The starting design is a 67-residue minibinder whose two helices, joined by an acidic loop, lie against an HTH hxlR-type domain-containing protein from Bacteroidota.

Target sequence: MRKSSSTNYENEQVLHDFCDAAFALSVLSGRWKLTILVKLMKQDLRFGEIKLMIPEITERILALQLKNLEQDQLIFKIQHTSDKKAPIYRLSLKGKSLEPVINSLAKWGEKYKQCPPERVIT

Starting binder: QSFLERFRRRYQWLARRNARRLRDFEELDDDDDDDDDEEDLRELLEDIREEIKIFLFFFRMAINLNQ

The predicted pose of the binder on its target:
């Protein structure tokens, strides 16, 4: 009989893909991060503008989420002296690189919406 | 092979990141004893718990695949 330990290690590529996918999901998880990122994909936004678009988030949590996204290098905080005091948040190049990923998720969700229950949550 | 090392490094990164998030949350405390503060902390802890659960779920699946 063949060695099962060798066969188990033939799943190594699948295991690496799972680890990388789990990591990406863990970085993007939480109830607000994807929503913030999607809105910044459409336009640069000030703190107050994001708050108005996500009225359920508190200012403390929004500030934390923006700081976390900046620390993950997914967004920039831009302070223009020609504008008022409010800084503008913008996707970094790394943040923009998530756009194909999010678009693929949206396509999957659209297709699933046409199926029976068990809908994907926003 | 490097699967366990990759998992360990990513888990440690998440742990350090989540410790920083909790510290930042405390430093953003601008007022005393609002109901929002308690709910915000609970929300943050739930998010952290979900992140860890996602990552550990895949680790448990990976162990089962190697058996």
């Amino acid at each position: 009989m063949r060695k099962s330990s060798s066969t188990n290690y033939e799943n190594e590529q699948v295991l690496h893909d799972f680890c990388d996918a789990a990591f990406a999901l863990s970085v993007l998880s939480g109830r607000w991060k994807l929503t913030i990122l999607v809105k910044l994909m459409k336009q640069d936004l000030r703190f107050g503008e994001i708050k108005l678009m996500i009225p359920e988030i508190t200012e403390r949590i929004l500030a934390l989420q923006l700081k976390n996204l900046e620390q993950d290098q997914l967004i920039f905080k831009i302070q223009h002296t020609s504008d008022k005091k409010a800084p503008i948040y913008r996707l970094s190049l790394k943040g923009k690189s998530l756009e194909p990923v999010i678009n693929s998720l949206a396509k999957w969700g659209e297709k699933y919406k046409q199926c029976p229950p068990e809908r994907v949550i926003t | 092979q490097s699967f366990l090392e990759r998992f360990r490094r990513r888990y440690q990164w998440l742990a350090r990141r989540n410790a920083r998030r909790l510290r930042d949350f405390e430093e953003l405390d601008d007022d005393d004893d609002d109901d929002d503060d308690e709910e915000d902390l609970r929300e943050l802890l739930e998010d952290i718990r979900e992140e860890i659960k996602i990552f550990l779920f895949f680790f448990r699946m990976a162990i089962n695949l190697n058996q």

Every structure here is modelled, and every effect on binding is a prediction rather than a measurement. Target residues are labelled as such; all others belong to the binder.

Helix 1 runs from F3, on target L15, past W13, on target F23 and V27, to F25, on target L64. Helix 2 returns alongside it, setting acidic side chains near target R60 and the loop around target G30, then laying F55 and F58 on a hydrophobic patch formed by target F18, A22 and F23.

## Mutant 1: M61L

M61, late in helix 2, rests against target F18. M61L is likely a wash, and methionine stays. Leucine meets the same ring, suggesting that either hydrophobic side chain serves.

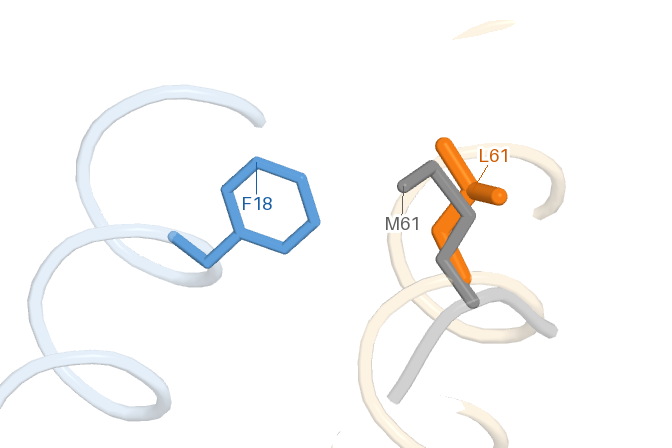
M61L beside target F18, with the old side chain in gray, the new one in orange and target residues in blue. Each close-up shows one of several predicted models, with close polar atoms joined by dashes; some don't hold up in repeat predictions, and the text doesn't count them.

## Mutant 2: Q1R

Q1, at the binder's tip, only grazes target E12 and H16. Q1R appears inconsequential for predicted binding and is not kept. Arginine merely brushes target H16, so its charge finds no steady partner.

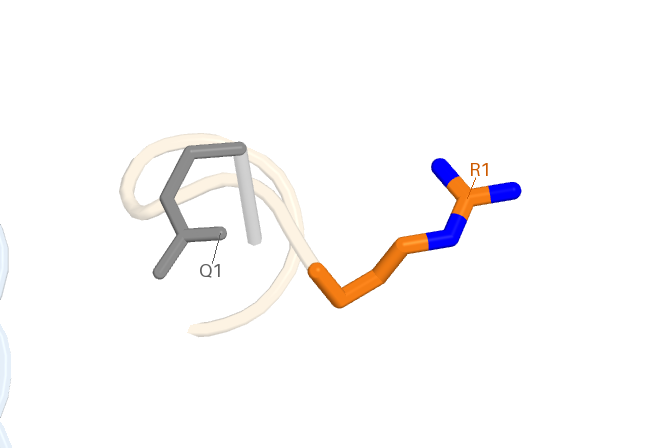
Q1R, with the old binder laid onto the new pose and no target residue close enough to draw.

## Mutant 3: D47Y

D47, in helix 2, sits against target G30. Once D47Y is in the sequence, affinity is predicted to be far lower, so aspartate stays. The mutant cannot be placed reliably on the target, leaving no contacts to interpret. Glycine lets a neighbouring helix come close, and a tyrosine ring may simply not fit.

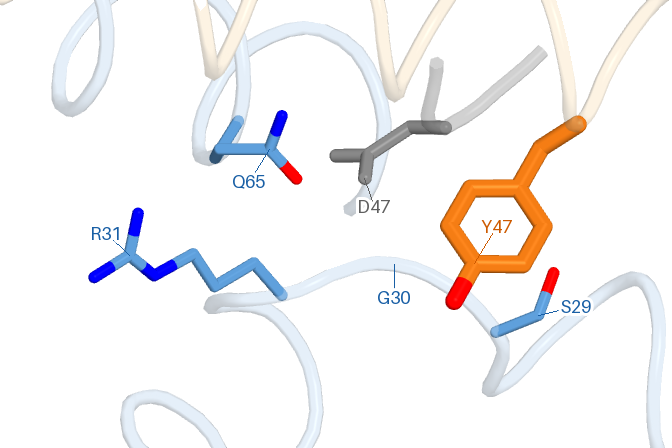
D47Y with target S29, G30, R31 and Q65.

## Mutant 4: R10L

R10, in helix 1, forms a salt bridge with target D20 and leans on target F23. The R10L variant is predicted to be a far stronger binder and becomes the working design.

Leucine gives up the salt bridge and nestles among target C19, A22 and F23. This largely nonpolar patch probably prefers a compact hydrocarbon to a charged group that is costly to strip of water. The interface also shifts elsewhere: S2 hydrogen-bonds to target H16, F7 reaches target F18 and I54 meets target L25, while L14 leaves target S26 and hydrogen bonds from R17 and R20 to target V27 and Q71 disappear.

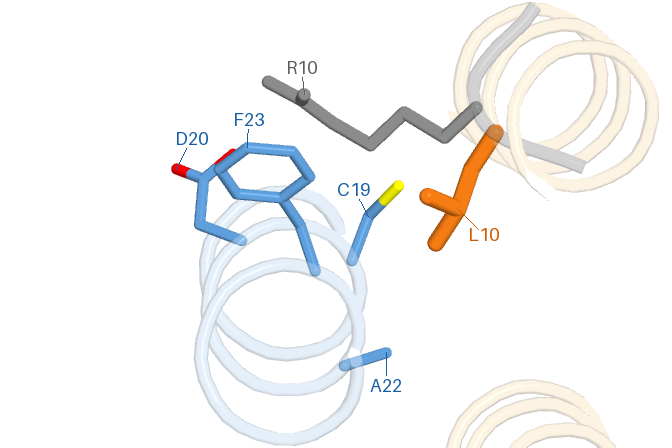
R10L with target C19, D20, A22 and F23.

## Mutant 5: D36E

D36, early in helix 2, hardly reaches target T58. D36E likely makes no difference and is set aside. The longer glutamate does settle against target T58, but that contact seems to add little.

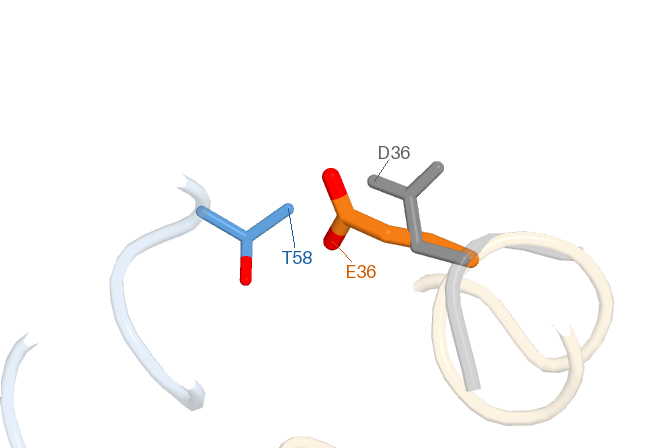
D36E beside target T58.

## Mutant 6: E43N+L65A

In helix 2, E43 lies against target R31 and W32, hydrogen-bonding to the latter, while L65 covers target V14 and L15. E43N+L65A appears highly detrimental to predicted binding and is dropped. Asparagine retains only target R31, and alanine just skims target N8 and L15. The lost hydrogen bond, the lost hydrophobic cover or both could be responsible.

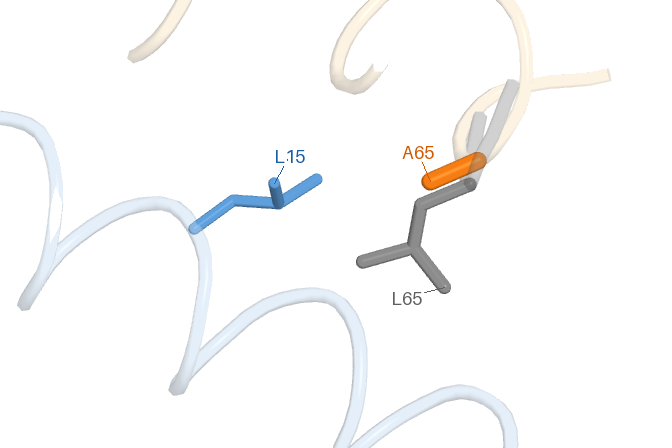
L65A beside target L15, with the old binder laid onto the new pose.

## Mutant 7: D32E

D32, in the connecting loop, has no lasting contact with the target. With D32E in place, affinity is expected to be about the same, and the working design stands. Glutamate keeps the charge and likewise finds no partner.

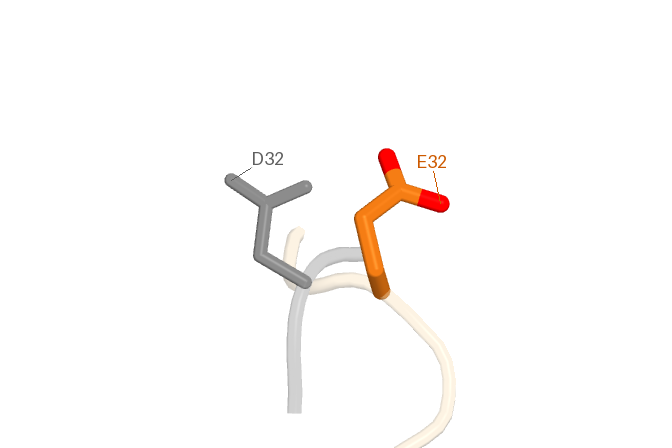
D32E, with no target residue near enough to draw.

## Mutant 8: F3L+L28V

F3 rests on target L15, and the loop residue L28 on target A63 and L64. As a variant of the working design, F3L+L28V is predicted to bind far more weakly and is discarded. L3 still meets target L15, while V28 trades target A63 for target R60. S2 also loses its hydrogen bonds to target E12 and H16. Both side chains shrink, which may unsettle helix 1, but neither can be blamed alone.

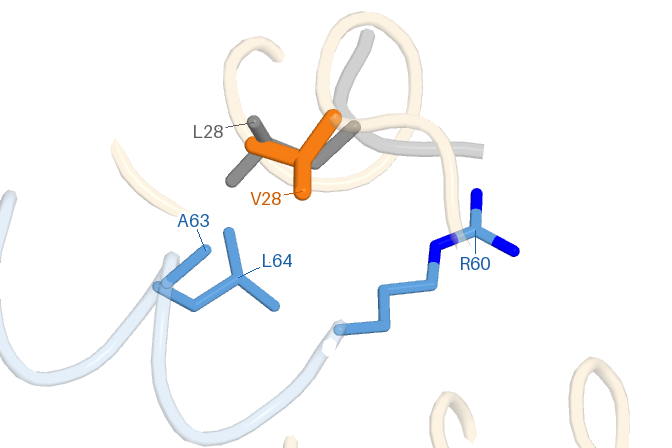
L28V with target R60, A63 and L64.

## Mutant 9: E26D

E26, at the end of helix 1, makes only glancing contact with target R60. E26D is likely neutral and is not adopted. Aspartate is similarly peripheral, so the length of this acid seems unimportant.

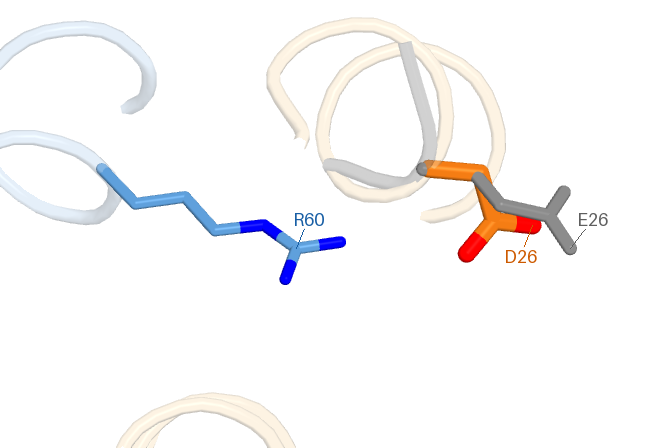
E26D beside target R60.

## Mutant 10: F3S+L10R

F3 touches target L15, and L10 sits among target C19, A22 and F23. F3S+L10R appears very damaging to modelled binding, and neither mutation is kept. S3 hydrogen-bonds to target E12 and R10 restores the salt bridge to target D20, but S2 loses its hydrogen bonds and W13 leaves target V27. Undoing R10L probably explains much of the drop, given its large effect alone; the share due to serine is unknown.

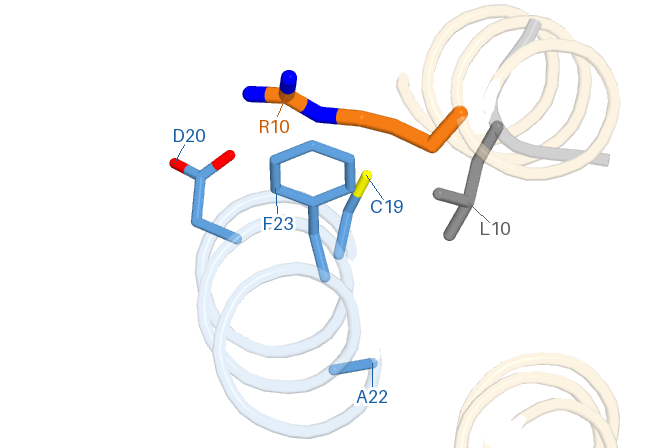
L10R with target C19, D20, A22 and F23.

## Mutant 11: R6Y+R20F

In helix 1, R6 lies along target H16 and C19, hydrogen-bonding to the histidine and forming a salt bridge with target D20. R20 rests on target Q71. Once R6Y+R20F is introduced, computed affinity is much lower, so both arginines stay. Y6 keeps the same neighbours but offers target D20 a hydrogen bond without a countercharge, and F20 finds no steady contact. Either polar site may be poorly served by a rigid ring.

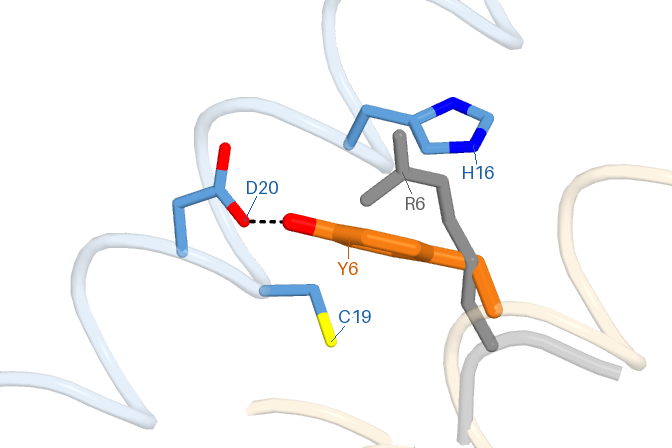
R6Y with target H16, C19 and D20.

## Mutant 12: L10V+D47S

L10 occupies the patch at target C19, A22 and F23, while D47 abuts target G30. The L10V+D47S variant is expected to be a much weaker binder and is rejected. Valine no longer reaches target A22, and serine only grazes target S29 and G30. Both replacements may be too short, although their effects cannot be separated here.

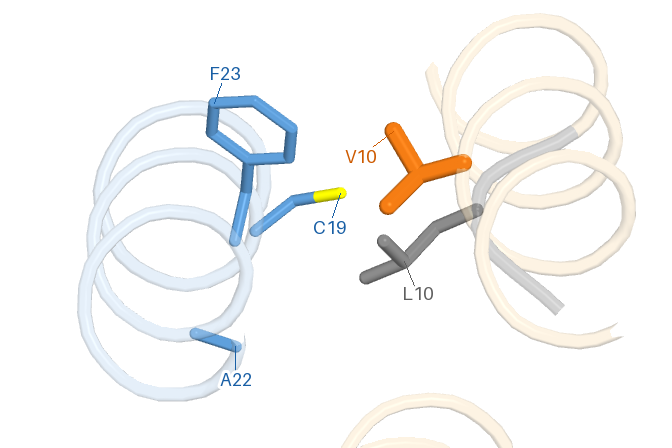
L10V with target C19, A22 and F23.

## Mutant 13: R21Y

R21, in helix 1, touches target N68 and sits near the like charge of target K33. R21Y is likely a major setback, and arginine remains. Tyrosine removes the repulsion, contacts target L64 and hydrogen-bonds to target Q65 and N68, so its own contacts do not explain the result. Its bulk may displace the helix, since L10 loses target A22 and S2 loses its hydrogen bonds.

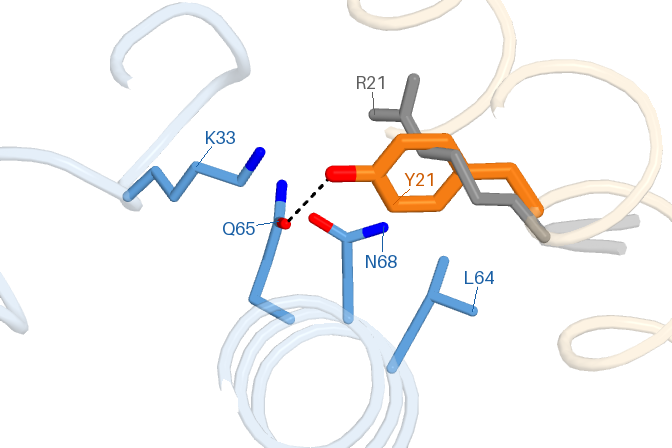
R21Y with target K33, L64, Q65 and N68.

## Mutant 14: E26D+L28Y

E26 skims target R60, and L28 lies on target A63 and L64. E26D+L28Y appears to leave predicted binding about unchanged and is not carried forward. D26 remains marginal, and Y28 keeps leucine's partners. Since E26D alone is also neutral, position 28 seems to have room for a larger side chain without profiting from it.

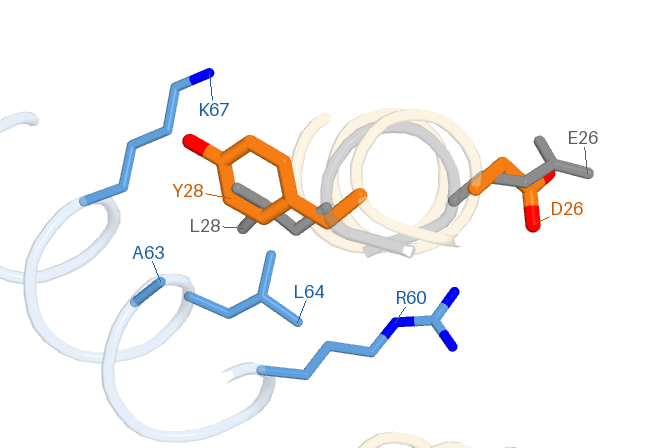
L28Y and E26D with target R60, A63, L64 and K67.

## Mutant 15: D29S+R49A

The loop residue D29 forms a salt bridge with target R60, while R49 in helix 2 has no steady target partner. With D29S+R49A in the sequence, predicted affinity holds roughly level, and the working design is unchanged. Serine hydrogen-bonds to target R60, perhaps making up for the salt bridge, and A49 stays out of the interface.

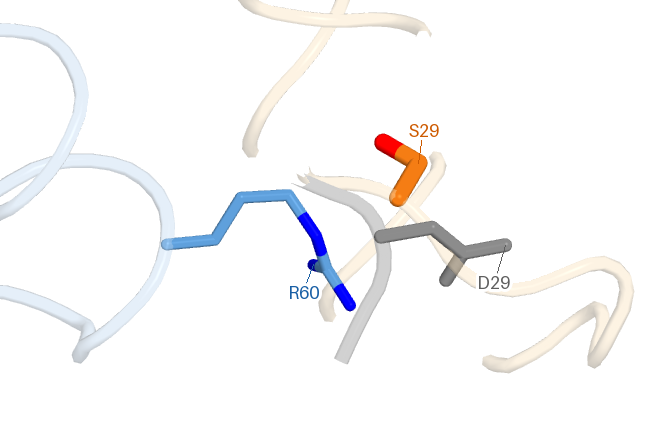
D29S beside target R60.

## Mutant 16: F3W+E51A

F3 sits on target L15, and E51, in helix 2, on target S26. The F3W+E51A variant is predicted to be a stronger binder, and both mutations join the working design.

Tryptophan keeps the contact with target L15, while alanine only brushes target S26 and S29. Nearby, E50 now meets target S29 and hydrogen-bonds to the backbone of target G30, and D47 gains a hydrogen bond to target Q65. The larger ring may cover the leucine better, or trimming position 51 may let helix 2 settle against the target loop. Neither mutation is tested alone.

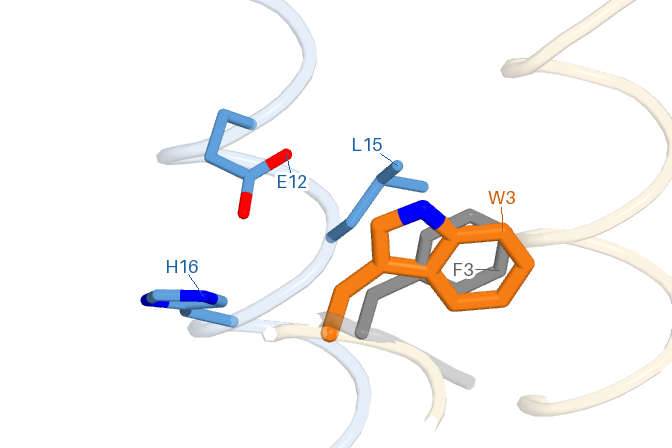
F3W with target E12, L15 and H16.

## Mutant 17: R6K+F58I

R6 engages target H16, C19 and D20, while F58 spreads across target F18, A21, A22 and L25. R6K+F58I is likely a setback and is not retained. Lysine preserves the salt bridge but loses the hydrogen bond to target H16, and isoleucine no longer reaches target A21 or L25. Each swap keeps the side chain's general character, yet either change of shape could account for the loss.

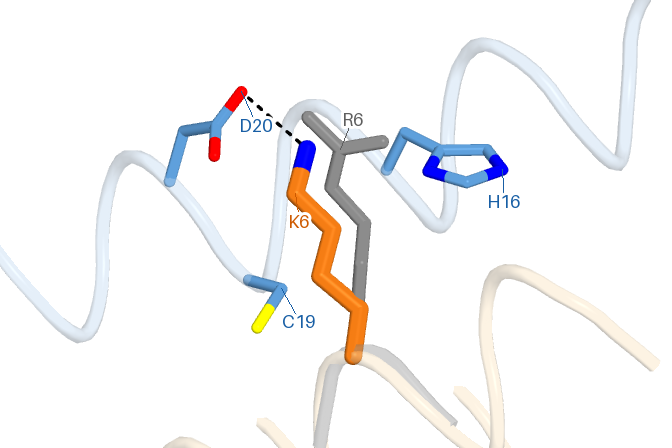
R6K with target H16, C19 and D20.

## Mutant 18: R21Q+D36E

R21 now hydrogen-bonds to target N68, still close to target K33, and D36 makes no steady contact. R21Q+D36E appears immaterial to computed binding and is left out. Glutamine keeps the hydrogen bond without the charge, and E36 reaches target T58. With D36E neutral earlier, this suggests that position 21 need not be charged, and that tyrosine's problem there is more likely its shape.

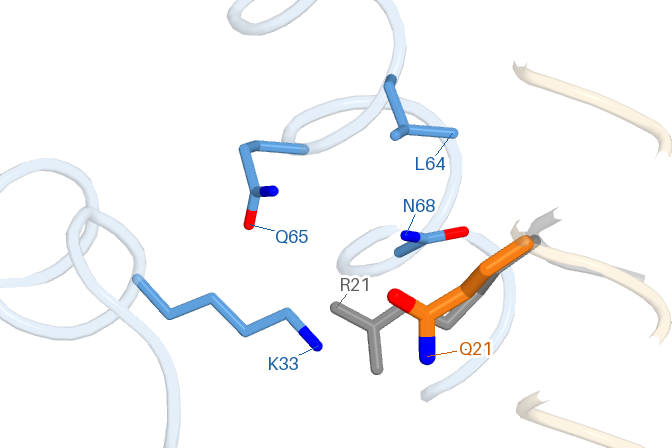
R21Q with target K33, L64, Q65 and N68.

## The final design and what the target wants

The best design overall carries F3W+R10L+E51A. It is predicted to bind far better than the starting design, and its interface is modelled with confidence.

Final binder: QSWLERFRRLYQWLARRNARRLRDFEELDDDDDDDDDEEDLRELLEDIREAIKIFLFFFRMAINLNQ

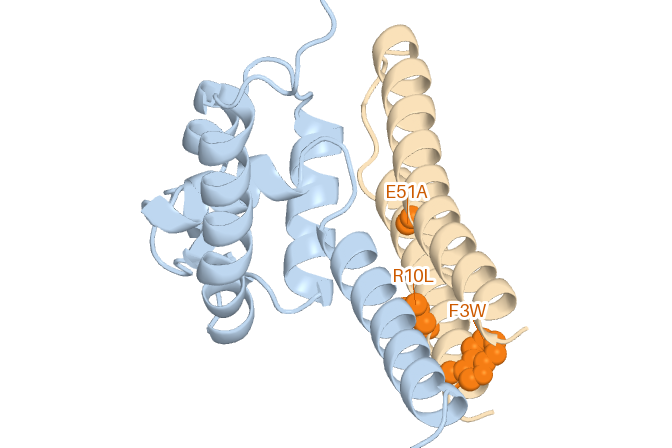
The final complex, with the target in pale blue, the binder in pale orange and the side chains that differ from the start as orange spheres.

The predictions favor hydrophobic cover along the target helix that bears target L15, F18, C19, A22 and F23. The clearest case is leucine at position 10, which outperforms arginine despite forfeiting a salt bridge. Paired mutations suggest, less firmly, large aromatics at positions 3 and 58 and leucine at 65, with arginine at 6 to engage target H16 and D20.

Around the loop from target S29 to target W32, the models favor a close, polar fit: aspartate at 47 and glutamates at 43 and 50, with alanine at 51 supported only in combination with W3. Position 21 accepts a flexible hydrogen-bonding side chain, arginine or glutamine, facing target N68, and position 28 accepts leucine or tyrosine over target A63 and L64. D24 and D37, never varied, supply countercharges to target K67 and R60.

The predictions argue against tyrosine at 21 or 47 and, from paired mutations only, against shrinking the hydrophobic anchors or replacing R6 and R20 with aromatics. They show little to gain from swapping one acid for another at peripheral positions 26, 32 and 36.